# Mutations in an antibody Fv against a Glaciimonas heavy-metal-associated domain-containing protein

Target, a heavy-metal-associated domain-containing protein from Glaciimonas sp.: MRSETLKLTGTTTQVRADSVIRKLQSVKGVSGVVVVLENSEVNIQFDDQVTSAQELQNVLVQAGYATSPDKSRHGENGSCCGSCGG

Starting Fv, with heavy (HC) and light (LC) chains each numbered sequentially: VH: QVQLQESGPGLVKPSETLSLTCTVSGGSVNSAYWSWIRQPPGKGLEWIGYIDLSGSTNYNPSLKSRVTISVDTAKNQFSLNLNSVTAADTAVYYCARLPRLLVLGGPMSLSMDVWGQGTPVTVSS VL: DIVMTQSPLSLPVTPGEPASMSCRSSQSLLNSNGYNGLDWYLQKPGQSPQLLIYLASIRASGVSDRFSGSGSGTNFTLKISRVEAEDVGVYYCMQNFQLPFTFGPGTKVDIK

Predicted complex (target, then binder):
């Protein structure tokens, strides 16, 4: 069982935090999710035999709750806009 | 980064009111819960109270309703007033931020994640 | 009021070695959601307290992974996997399960 703290983007309201918690809790292997509202952070407890911090970060990015920590590490999709437009 | 700084007189006479102010920088006083804590010389920590986002307050019953915590939005500050002080109120006074921890099913608990430097207050004739 | 106790009150340590300290509460701090309302704070010499651990086991942002919290109900432990000189200070547990919030008396950690 592992624990990771990830940053969220945008305003972290209670409604947005509830949505983040429900999204992460639905991921197989996640056992606990805690949002620190004033810090825009989420702590995730998970089984690292089932999922990973990278997968959970990707879930947040695809749902619009976070950004990639380094776009150059993911490589561009052959598109210059990967660094220009997000 | 939110930063907190206490200010106020370091010496207060017995029976008078202790008044302290905490200045919030790097954030808004309207964006969090705020708390006061004190530490008598050579002793441990005692929680005084907090004020929430609605302006509602919760105080340690040990202070017998002598305490008032308030917010000044225009100055981006919150304050502590402690009435009728005695030598037992001599301490270092800290202000702190209380972020809310949210889990499935709603808010859970309040931790003090950012503290001011502390300001020593002596109650003496 | 929930009474918090800590042991030992004084903990001499050797840099590079592990360290461990306890916190006990007079009643359970376990919420119905399965989390415990317990924080750990470090007050280094001449400094204000800083949050290390919240909800008994979650490290605050920026806190070294050498620190870990564990326990549930009424019995909680803080461990330092490898003590460093900068870890010197007083470690307080605090319950925020119910009002008023109450602190333990502290464990003073010093280099031998």
């Amino acid at each position: 069982m592992r624990s990771e703290t990830l940053k969220l983007t945008g305003t972290t309201t209670q409604v947005r935090a509830d949505s983040v918690i429900r999204k992460l809790q639905s991921v197989k292997g996640v056992s606990g999710v805690v949002v620190v509202l004033e810090n825009s952070e989420v702590n995730i407890q998970f089984d690292d035999q089932v999922t990973s911090a990278q997968e959970l970060q990707n879930v947040l990015v695809q749902a619009g709750y976070a950004t990639s920590p380094d776009k150059s590490r993911h490589g561009e999709n052959g598109s210059c806009c990967g660094s220009c437009g997000g | 980064q939110v930063q907190l700084q206490e200010s106020g007189p370091g010496l207060v006479k017995p029976s008078e009111t202790l008044s302290l102010t905490c200045t919030v920088s790097g954030g808004s006083v309207n964006s969090a819960y705020w708390s006061w804590i004190r530490q008598p010389p050579g002793k441990g920590l005692e929680w005084i109270g907090y004020i929430d986002l609605s302006g509602s307050t919760n105080y340690n019953p040990s202070l017998k309703s002598r305490v008032t915590i308030s917010v000044d939005t225009a100055k981006n500050q919150f304050s502590l007033n402690l009435n009728s002080v005695t030598a037992a109120d001599t301490a270092v006074y800290y202000c702190a931020r209380l972020p809310r921890l949210l889990v499935l099913g709603g808010p859970m608990s309040l931790s003090m994640d950012v503290w001011g430097q502390g300001t020593p207050v002596t109650v003496s004739s | 009021d929930i009474v918090m106790t800590q042991s030992p009150l004084s903990l001499p340590v050797t840099p590079g070695e592990p360290a461990s300290m306890s916190c006990r509460s007079s009643q359970s701090l376990l919420n119905s959601n399965g989390y415990n309302g317990l924080d750990w704070y470090l007050q280094k010499p001449g400094q204000s307290p800083q949050l290390l651990i919240y909800l008994a086991s979650i490290r605050a942002s920026g806190v070294s992974d050498r620190f870990s919290g564990s326990g549930s109900g009424t019995n909680f432990t803080l461990k330092i996997s490898r003590v460093e000189a900068e870890d010197v200070g007083v470690y307080y547990c605090m319950q925020n399960f119910q009002l008023p919030f109450t602190f333990g008396p502290g464990t003073k950690v010093d280099i031998k």

All structures and effects reported here came from computational prediction, not from measurement.

## HC arginine 100 to lysine, LC isoleucine 58 to leucine

This variant scored far below the starting design and was dropped. HC Arg100, in CDR-H3, had formed a salt bridge with target Glu38 and backbone hydrogen bonds with Leu37 and Glu38. LC Ile58, in CDR-L2, had rested against target Val34 and Asn43. Although both mutations were conservative, the new complex could not be modelled reliably, and neither could be singled out as the cause.

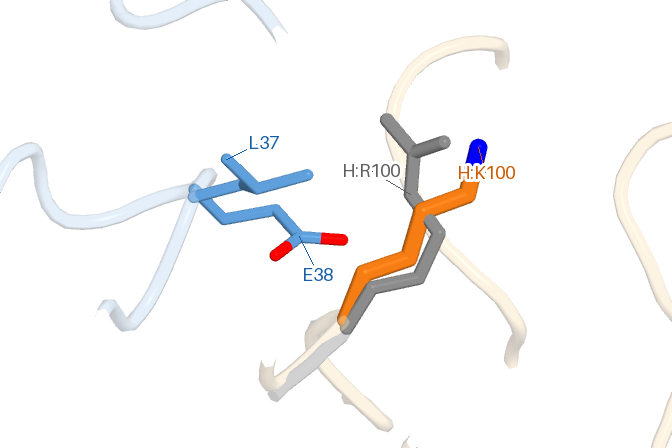
HC arginine 100 to lysine, with the old side chain gray, the new one orange, and target Leu37 and Glu38 blue. Here and below, any dashes link polar atoms that lie close in one sampled model; only those that persist from model to model count as bonds in the text.

## HC serine 31 to proline, HC proline 107 to isoleucine

The pair was predicted to bind better and became the working design. HC Pro31, in CDR-H1, only grazed target Glu38, as serine had, and HC Ile107, in CDR-H3, lost a faint contact with target Gln14. Elsewhere, LC Ser57 gained a hydrogen bond to target Gln45, while HC Asp113 lost one to Asn39. Because proline restricts the backbone, altered loop shape was a plausible explanation.

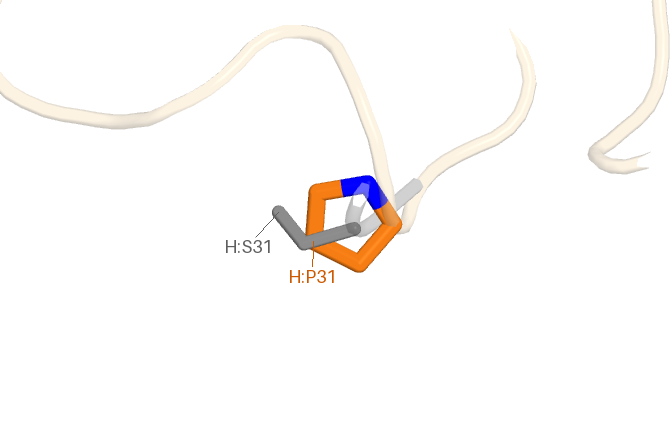
HC serine 31 to proline, with no target residue near enough to draw.

## HC arginine 100 to serine, HC leucine 101 to phenylalanine

These CDR-H3 mutations were predicted to destabilize the complex greatly and were discarded. HC Ser100 kept the backbone bonds and hydrogen-bonded to target Glu38, but lost the salt bridge and the packing against it. HC Phe101 reached target Val34 as well as Val36, while LC Tyr35 and Leu55 lost their hold on that strand. The ring may have crowded the LC, although its effect was not isolated.

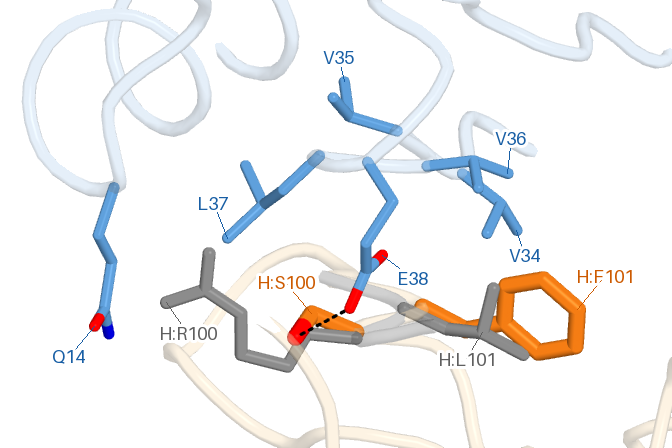
HC arginine 100 to serine and leucine 101 to phenylalanine, with target Gln14 and Val34 through Glu38.

## HC leucine 98 to lysine, LC leucine 55 to isoleucine

By the model, this variant was less likely to bind, and it was set aside. HC position 98, in CDR-H3, had no lasting target contact with either residue, and LC Ile55 met target Val34 just as leucine had. HC Arg97 gained contact with target Glu38, but the bond from LC Ser57 to Gln45 disappeared. These small shifts did not clearly explain the decline.

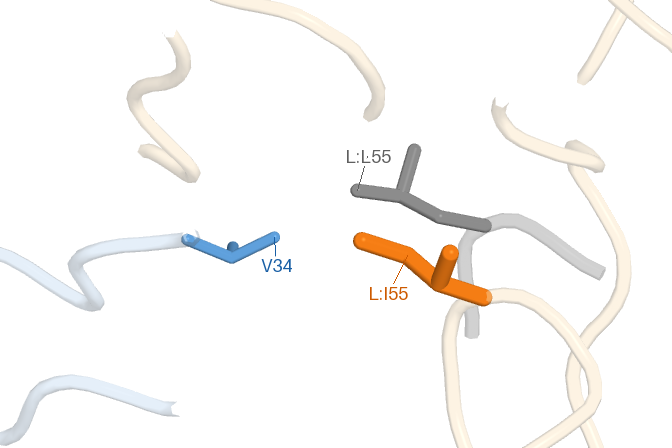
LC leucine 55 to isoleucine, beside target Val34.

## HC leucine 104 to aspartate

The mutation scored below the working design and was not kept. HC Leu104, in CDR-H3, had lain against Ile21 and Arg22 on a target helix, whereas aspartate only brushed Ile21 and Gln25 and formed no salt bridge with Arg22. A short, charged side chain was probably a poor cover for this partly nonpolar patch.

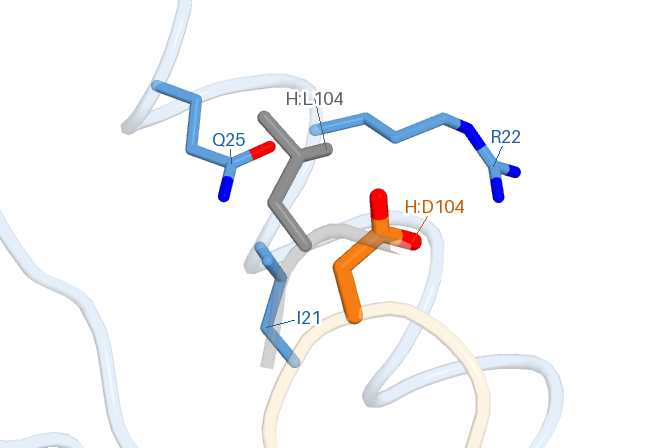
HC leucine 104 to aspartate, near target Ile21, Arg22 and Gln25.

## LC tyrosine 35 to glutamate

Predicted binding was far worse with this CDR-L1 mutation, so tyrosine stayed. LC Tyr35 had hydrogen-bonded to the backbone of target Val33 and leaned on Val34, and glutamate sustained no target contact. Beyond the loss of the ring, a negative charge was probably unwelcome beside a nonpolar side chain and backbone carbonyls.

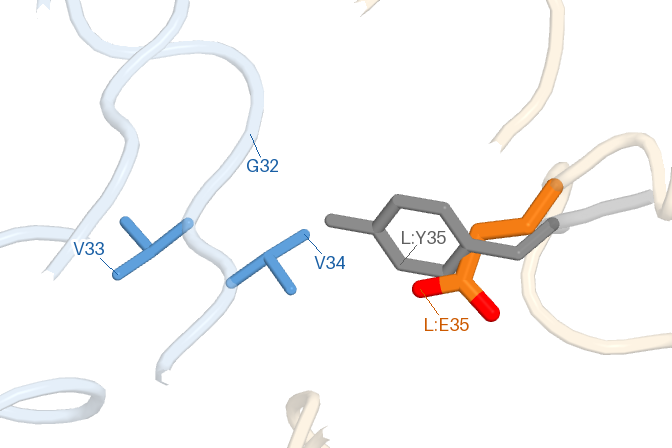
LC tyrosine 35 to glutamate, with target Gly32, Val33 and Val34.

## HC proline 99 to alanine

This mutation was predicted to stabilize the complex and was carried forward. HC Pro99, in CDR-H3, had pressed against target Val36 and Glu38, which alanine hardly reached. Its neighbors rearranged: HC Arg97 gained contact with target Glu38, LC Tyr54 with Val36, and HC Leu102 moved from Ala17 and Ile21 to Leu37, while LC Ser57 lost its bond to Gln45. A smaller, less constrained residue may have let the loops settle more favorably.

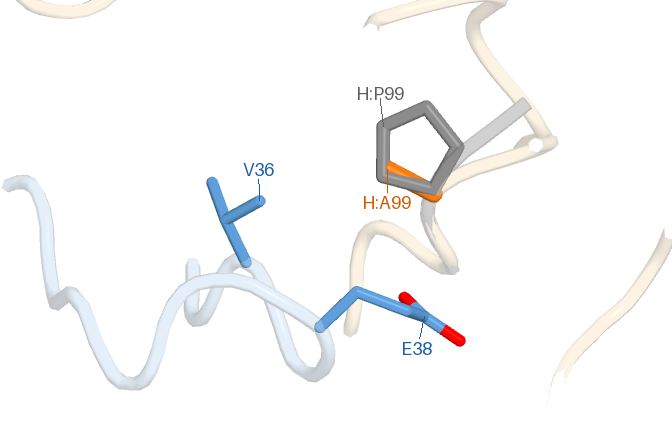
HC proline 99 to alanine, next to target Val36 and Glu38.

## HC arginine 100 to alanine

The variant scored below the new working design and was rejected. HC Ala100 preserved the backbone bonds to target Leu37 and Glu38 but gave up the salt bridge and packing with Glu38. LC Ile58 also slipped off target Val34. As a single mutation, it indicated that the arginine side chain contributed beyond its backbone.

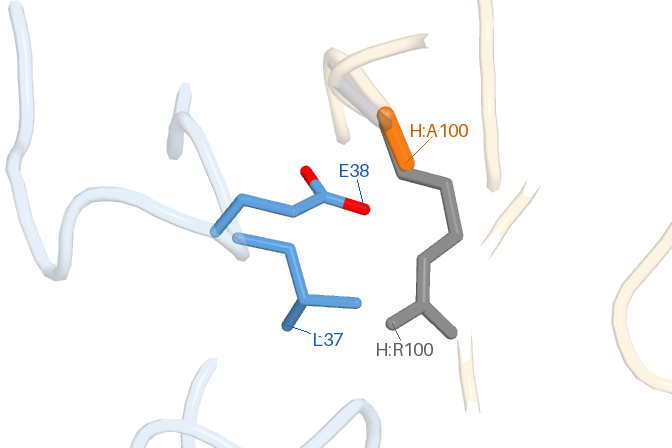
HC arginine 100 to alanine, with target Leu37 and Glu38.

## HC arginine 100 to glutamine, HC leucine 102 to valine

Predicted binding was essentially unchanged, and the pair was not adopted. HC Gln100 retained the backbone bonds and the packing against target Leu37 and Glu38, with a hydrogen bond replacing the salt bridge. HC Val102 lost target Gln14 but kept contact with Leu37 and the backbone bond to Val35. Unless the mutations offset each other, a long, neutral hydrogen-bond donor could stand in for arginine.

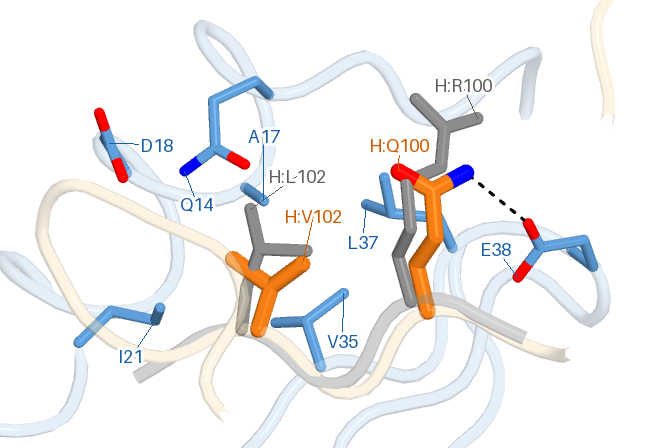
HC arginine 100 to glutamine and leucine 102 to valine, with target residues including Gln14, Val35, Leu37 and Glu38.

## HC leucine 101 to tyrosine, HC valine 103 to isoleucine

This variant scored level with the working design, which was retained. HC Tyr101 spanned target Val34 and Val36, and HC Ile103 firmed up a marginal contact with Val34, but LC Tyr54 lost Val36. The larger side chains seemed to redistribute packing without improving it. An aromatic residue at HC 101 was thus tolerable in this setting.

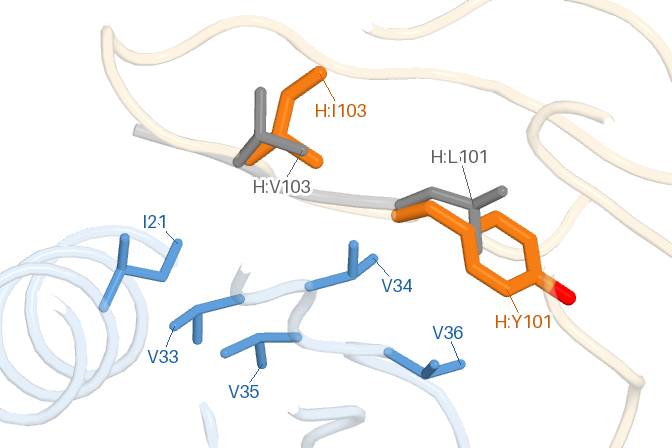
HC leucine 101 to tyrosine and valine 103 to isoleucine, with target Ile21 and Val33 through Val36.

## HC isoleucine 107 to threonine, LC serine 61 to arginine

The model rated this pair about as likely to bind, and it was not kept. LC Arg61, in CDR-L2, replaced a hydrogen bond to target Glu41 with a salt bridge and also touched Asn39. HC Thr107 lost a slight contact with target Gln14, while HC Leu102 and Leu104 gained packing along the helix. The cost of desolvating and ordering arginine may have cancelled the benefit of the charge pair.

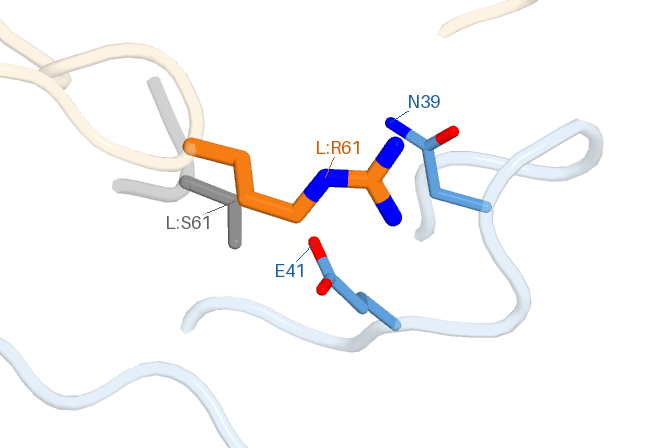
LC serine 61 to arginine, with target Asn39 and Glu41.

## HC arginine 97 to lysine, HC arginine 100 to proline

The combination scored far below the working design and was abandoned. HC Lys97, at the base of CDR-H3, traded a hydrogen bond to target Asn39 for a salt bridge with Glu38. HC Pro100 lost the backbone bonds and salt bridge, merely skimming target Val35 through Glu38. Proline has no backbone amide hydrogen and can distort a paired strand, making it the likelier cause.

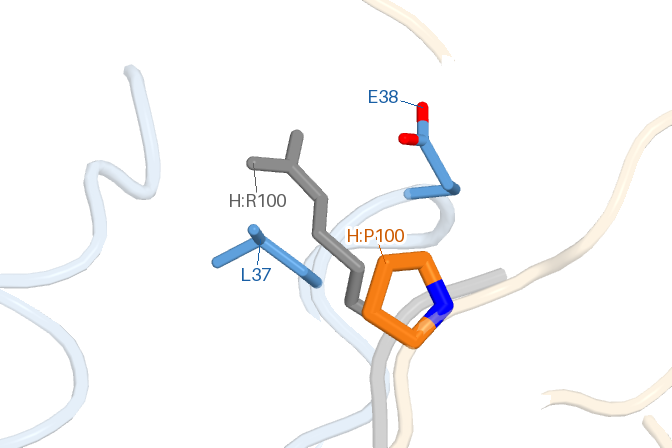
HC arginine 100 to proline, beside target Leu37 and Glu38.

## HC valine 103 to serine, HC aspartate 113 to leucine

No clear change in stability was predicted, and the working design stood. HC Ser103 turned a loose contact into a hydrogen bond with the target Val33 backbone. HC Leu113, at the end of CDR-H3, lay against target Asn39 instead of hydrogen-bonding to it, and HC Arg97 also lost its bond there. Polar contacts with Asn39 appeared dispensable, or were compensated.

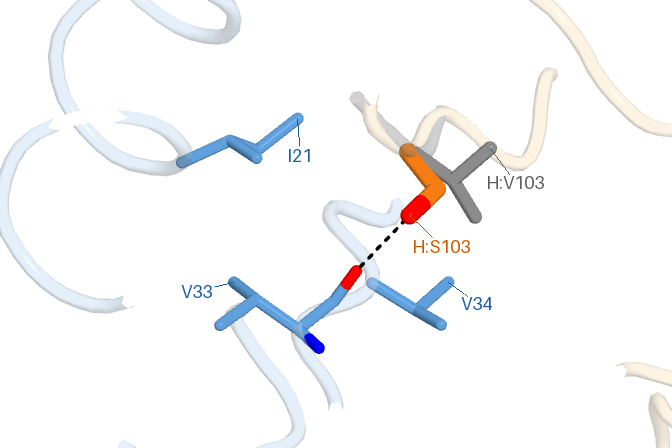
HC valine 103 to serine, near target Ile21, Val33 and Val34.

## HC leucine 104 to isoleucine, HC isoleucine 107 to histidine

These mutations scored about the same as the working design and were not retained. HC Ile104 covered target Ile21 as leucine had, consistent with a preference for nonpolar side chains there. HC His107 gave up only a weak touch on target Gln14.

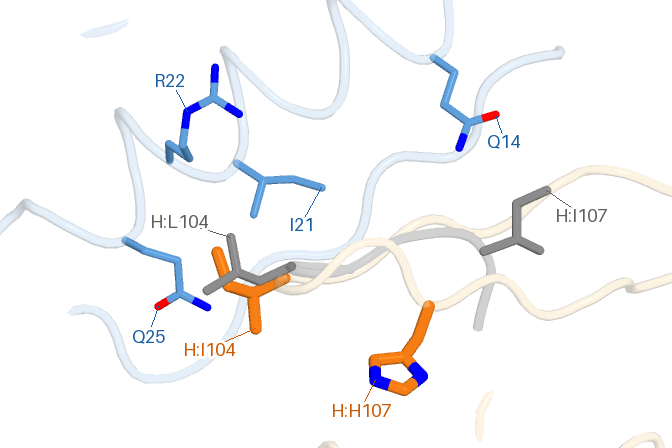
HC leucine 104 to isoleucine and isoleucine 107 to histidine, with target Gln14, Ile21, Arg22 and Gln25.

## HC arginine 97 to glutamine

The variant was predicted to bind about equally well, and arginine was left in place. HC Gln97 lost the hydrogen bond to target Asn39 and most of the contact with Glu38. These interactions apparently contributed little.

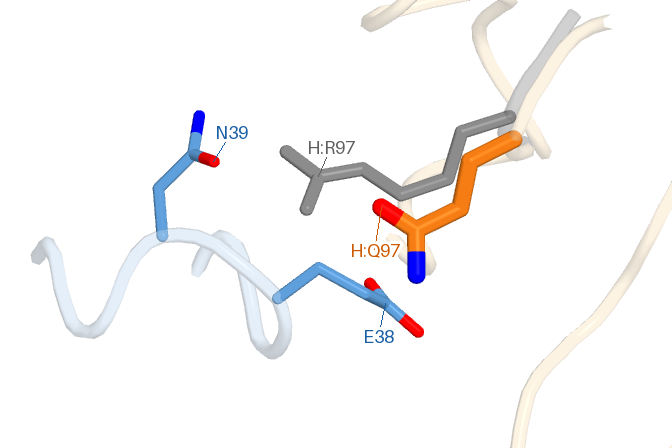
HC arginine 97 to glutamine, with target Glu38 and Asn39.

## HC methionine 108 to leucine, LC glycine 37 to serine

This pair scored above the working design and replaced it. Neither HC 108, in CDR-H3, nor LC 37, in CDR-L1, held a target contact before or after mutation. However, HC Leu102 gained packing with target Ala17 and Val35, and HC Val103 gained a backbone hydrogen bond to Gln14, while LC Ile58 left Val34. The benefit was probably indirect, through the positioning of CDR-H3, and could not be assigned to either mutation.

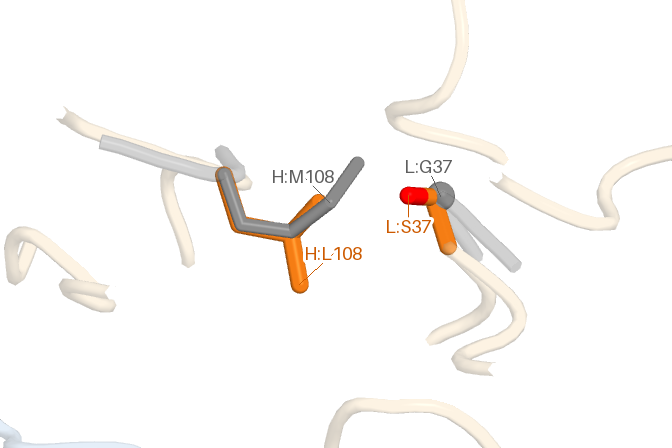
HC methionine 108 to leucine and LC glycine 37 to serine, with no target residue close enough to show.

## LC tyrosine 35 to glutamine, LC serine 57 to leucine

Predicted binding held steady, and the pair was not carried forward. LC Gln35 lost the contact with target Gly32 and the bond to the Val33 backbone, and only grazed Val34. LC Leu57, like serine, scarcely reached target Gln45. The contrast with glutamate suggested that charge mattered more than the missing ring, although the background and accompanying mutation differed.

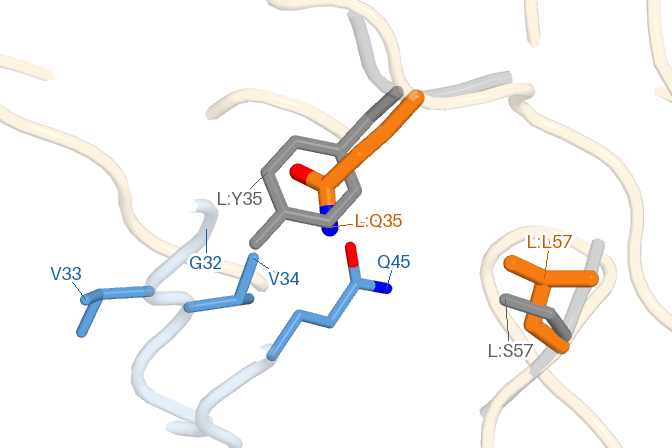
LC tyrosine 35 to glutamine and serine 57 to leucine, with target Gly32, Val33, Val34 and Gln45.

## HC aspartate 113 to glutamate

The mutation left the score about the same and was not adopted. The longer HC Glu113 hydrogen-bonded to target Asn39, which aspartate had only approached, but HC Gly106 lost its backbone bond to target Gln14. Again, a bond to Asn39 brought no net gain.

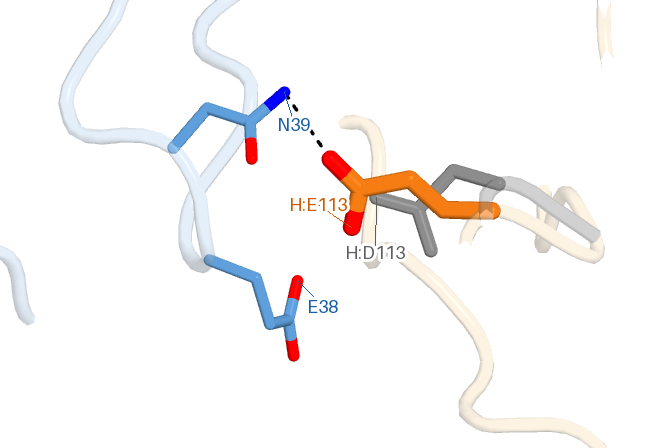
HC aspartate 113 to glutamate, near target Glu38 and Asn39.

## The final design and the target's preferences

The best design combined HC Pro31, Ala99, Ile107 and Leu108 with LC Ser37. It was predicted to bind far better than the starting design, with a confidently modelled interface.

Final sequence: VH: QVQLQESGPGLVKPSETLSLTCTVSGGSVNPAYWSWIRQPPGKGLEWIGYIDLSGSTNYNPSLKSRVTISVDTAKNQFSLNLNSVTAADTAVYYCARLARLLVLGGILSLSMDVWGQGTPVTVSS VL: DIVMTQSPLSLPVTPGEPASMSCRSSQSLLNSNGYNSLDWYLQKPGQSPQLLIYLASIRASGVSDRFSGSGSGTNFTLKISRVEAEDVGVYYCMQNFQLPFTFGPGTKVDIK

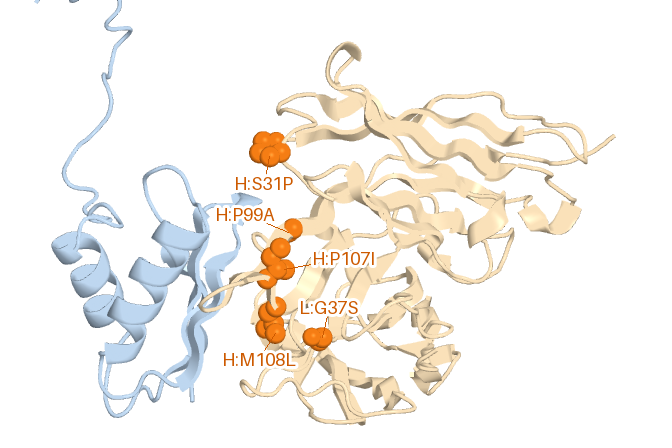
The final complex, with the target pale blue, the binder pale orange and the mutated side chains as orange spheres.

The predictions favored a CDR-H3 whose backbone at HC 100 and 102 paired with target Leu37 and Val35. HC 100 was best served by a long side chain that engaged target Glu38, either arginine or possibly glutamine. Nonpolar residues suited HC 101 against target Val36, HC 102 against Leu37 and the adjacent helix, and HC 104 against Ile21. The LC covered target Val34 with Leu55 and Tyr35, where an uncharged residue appeared preferable.

The model disfavored negative charge at HC 104 and LC 35, and alanine at HC 100. Variants with serine, proline or lysine at HC 100 also scored poorly, though each carried a second mutation. Added interactions with target Asn39 or Glu41 brought no clear benefit. The predicted gains instead came from a small residue at HC 99 and from loop positions with little direct contact, which probably helped present the contacting residues to the target.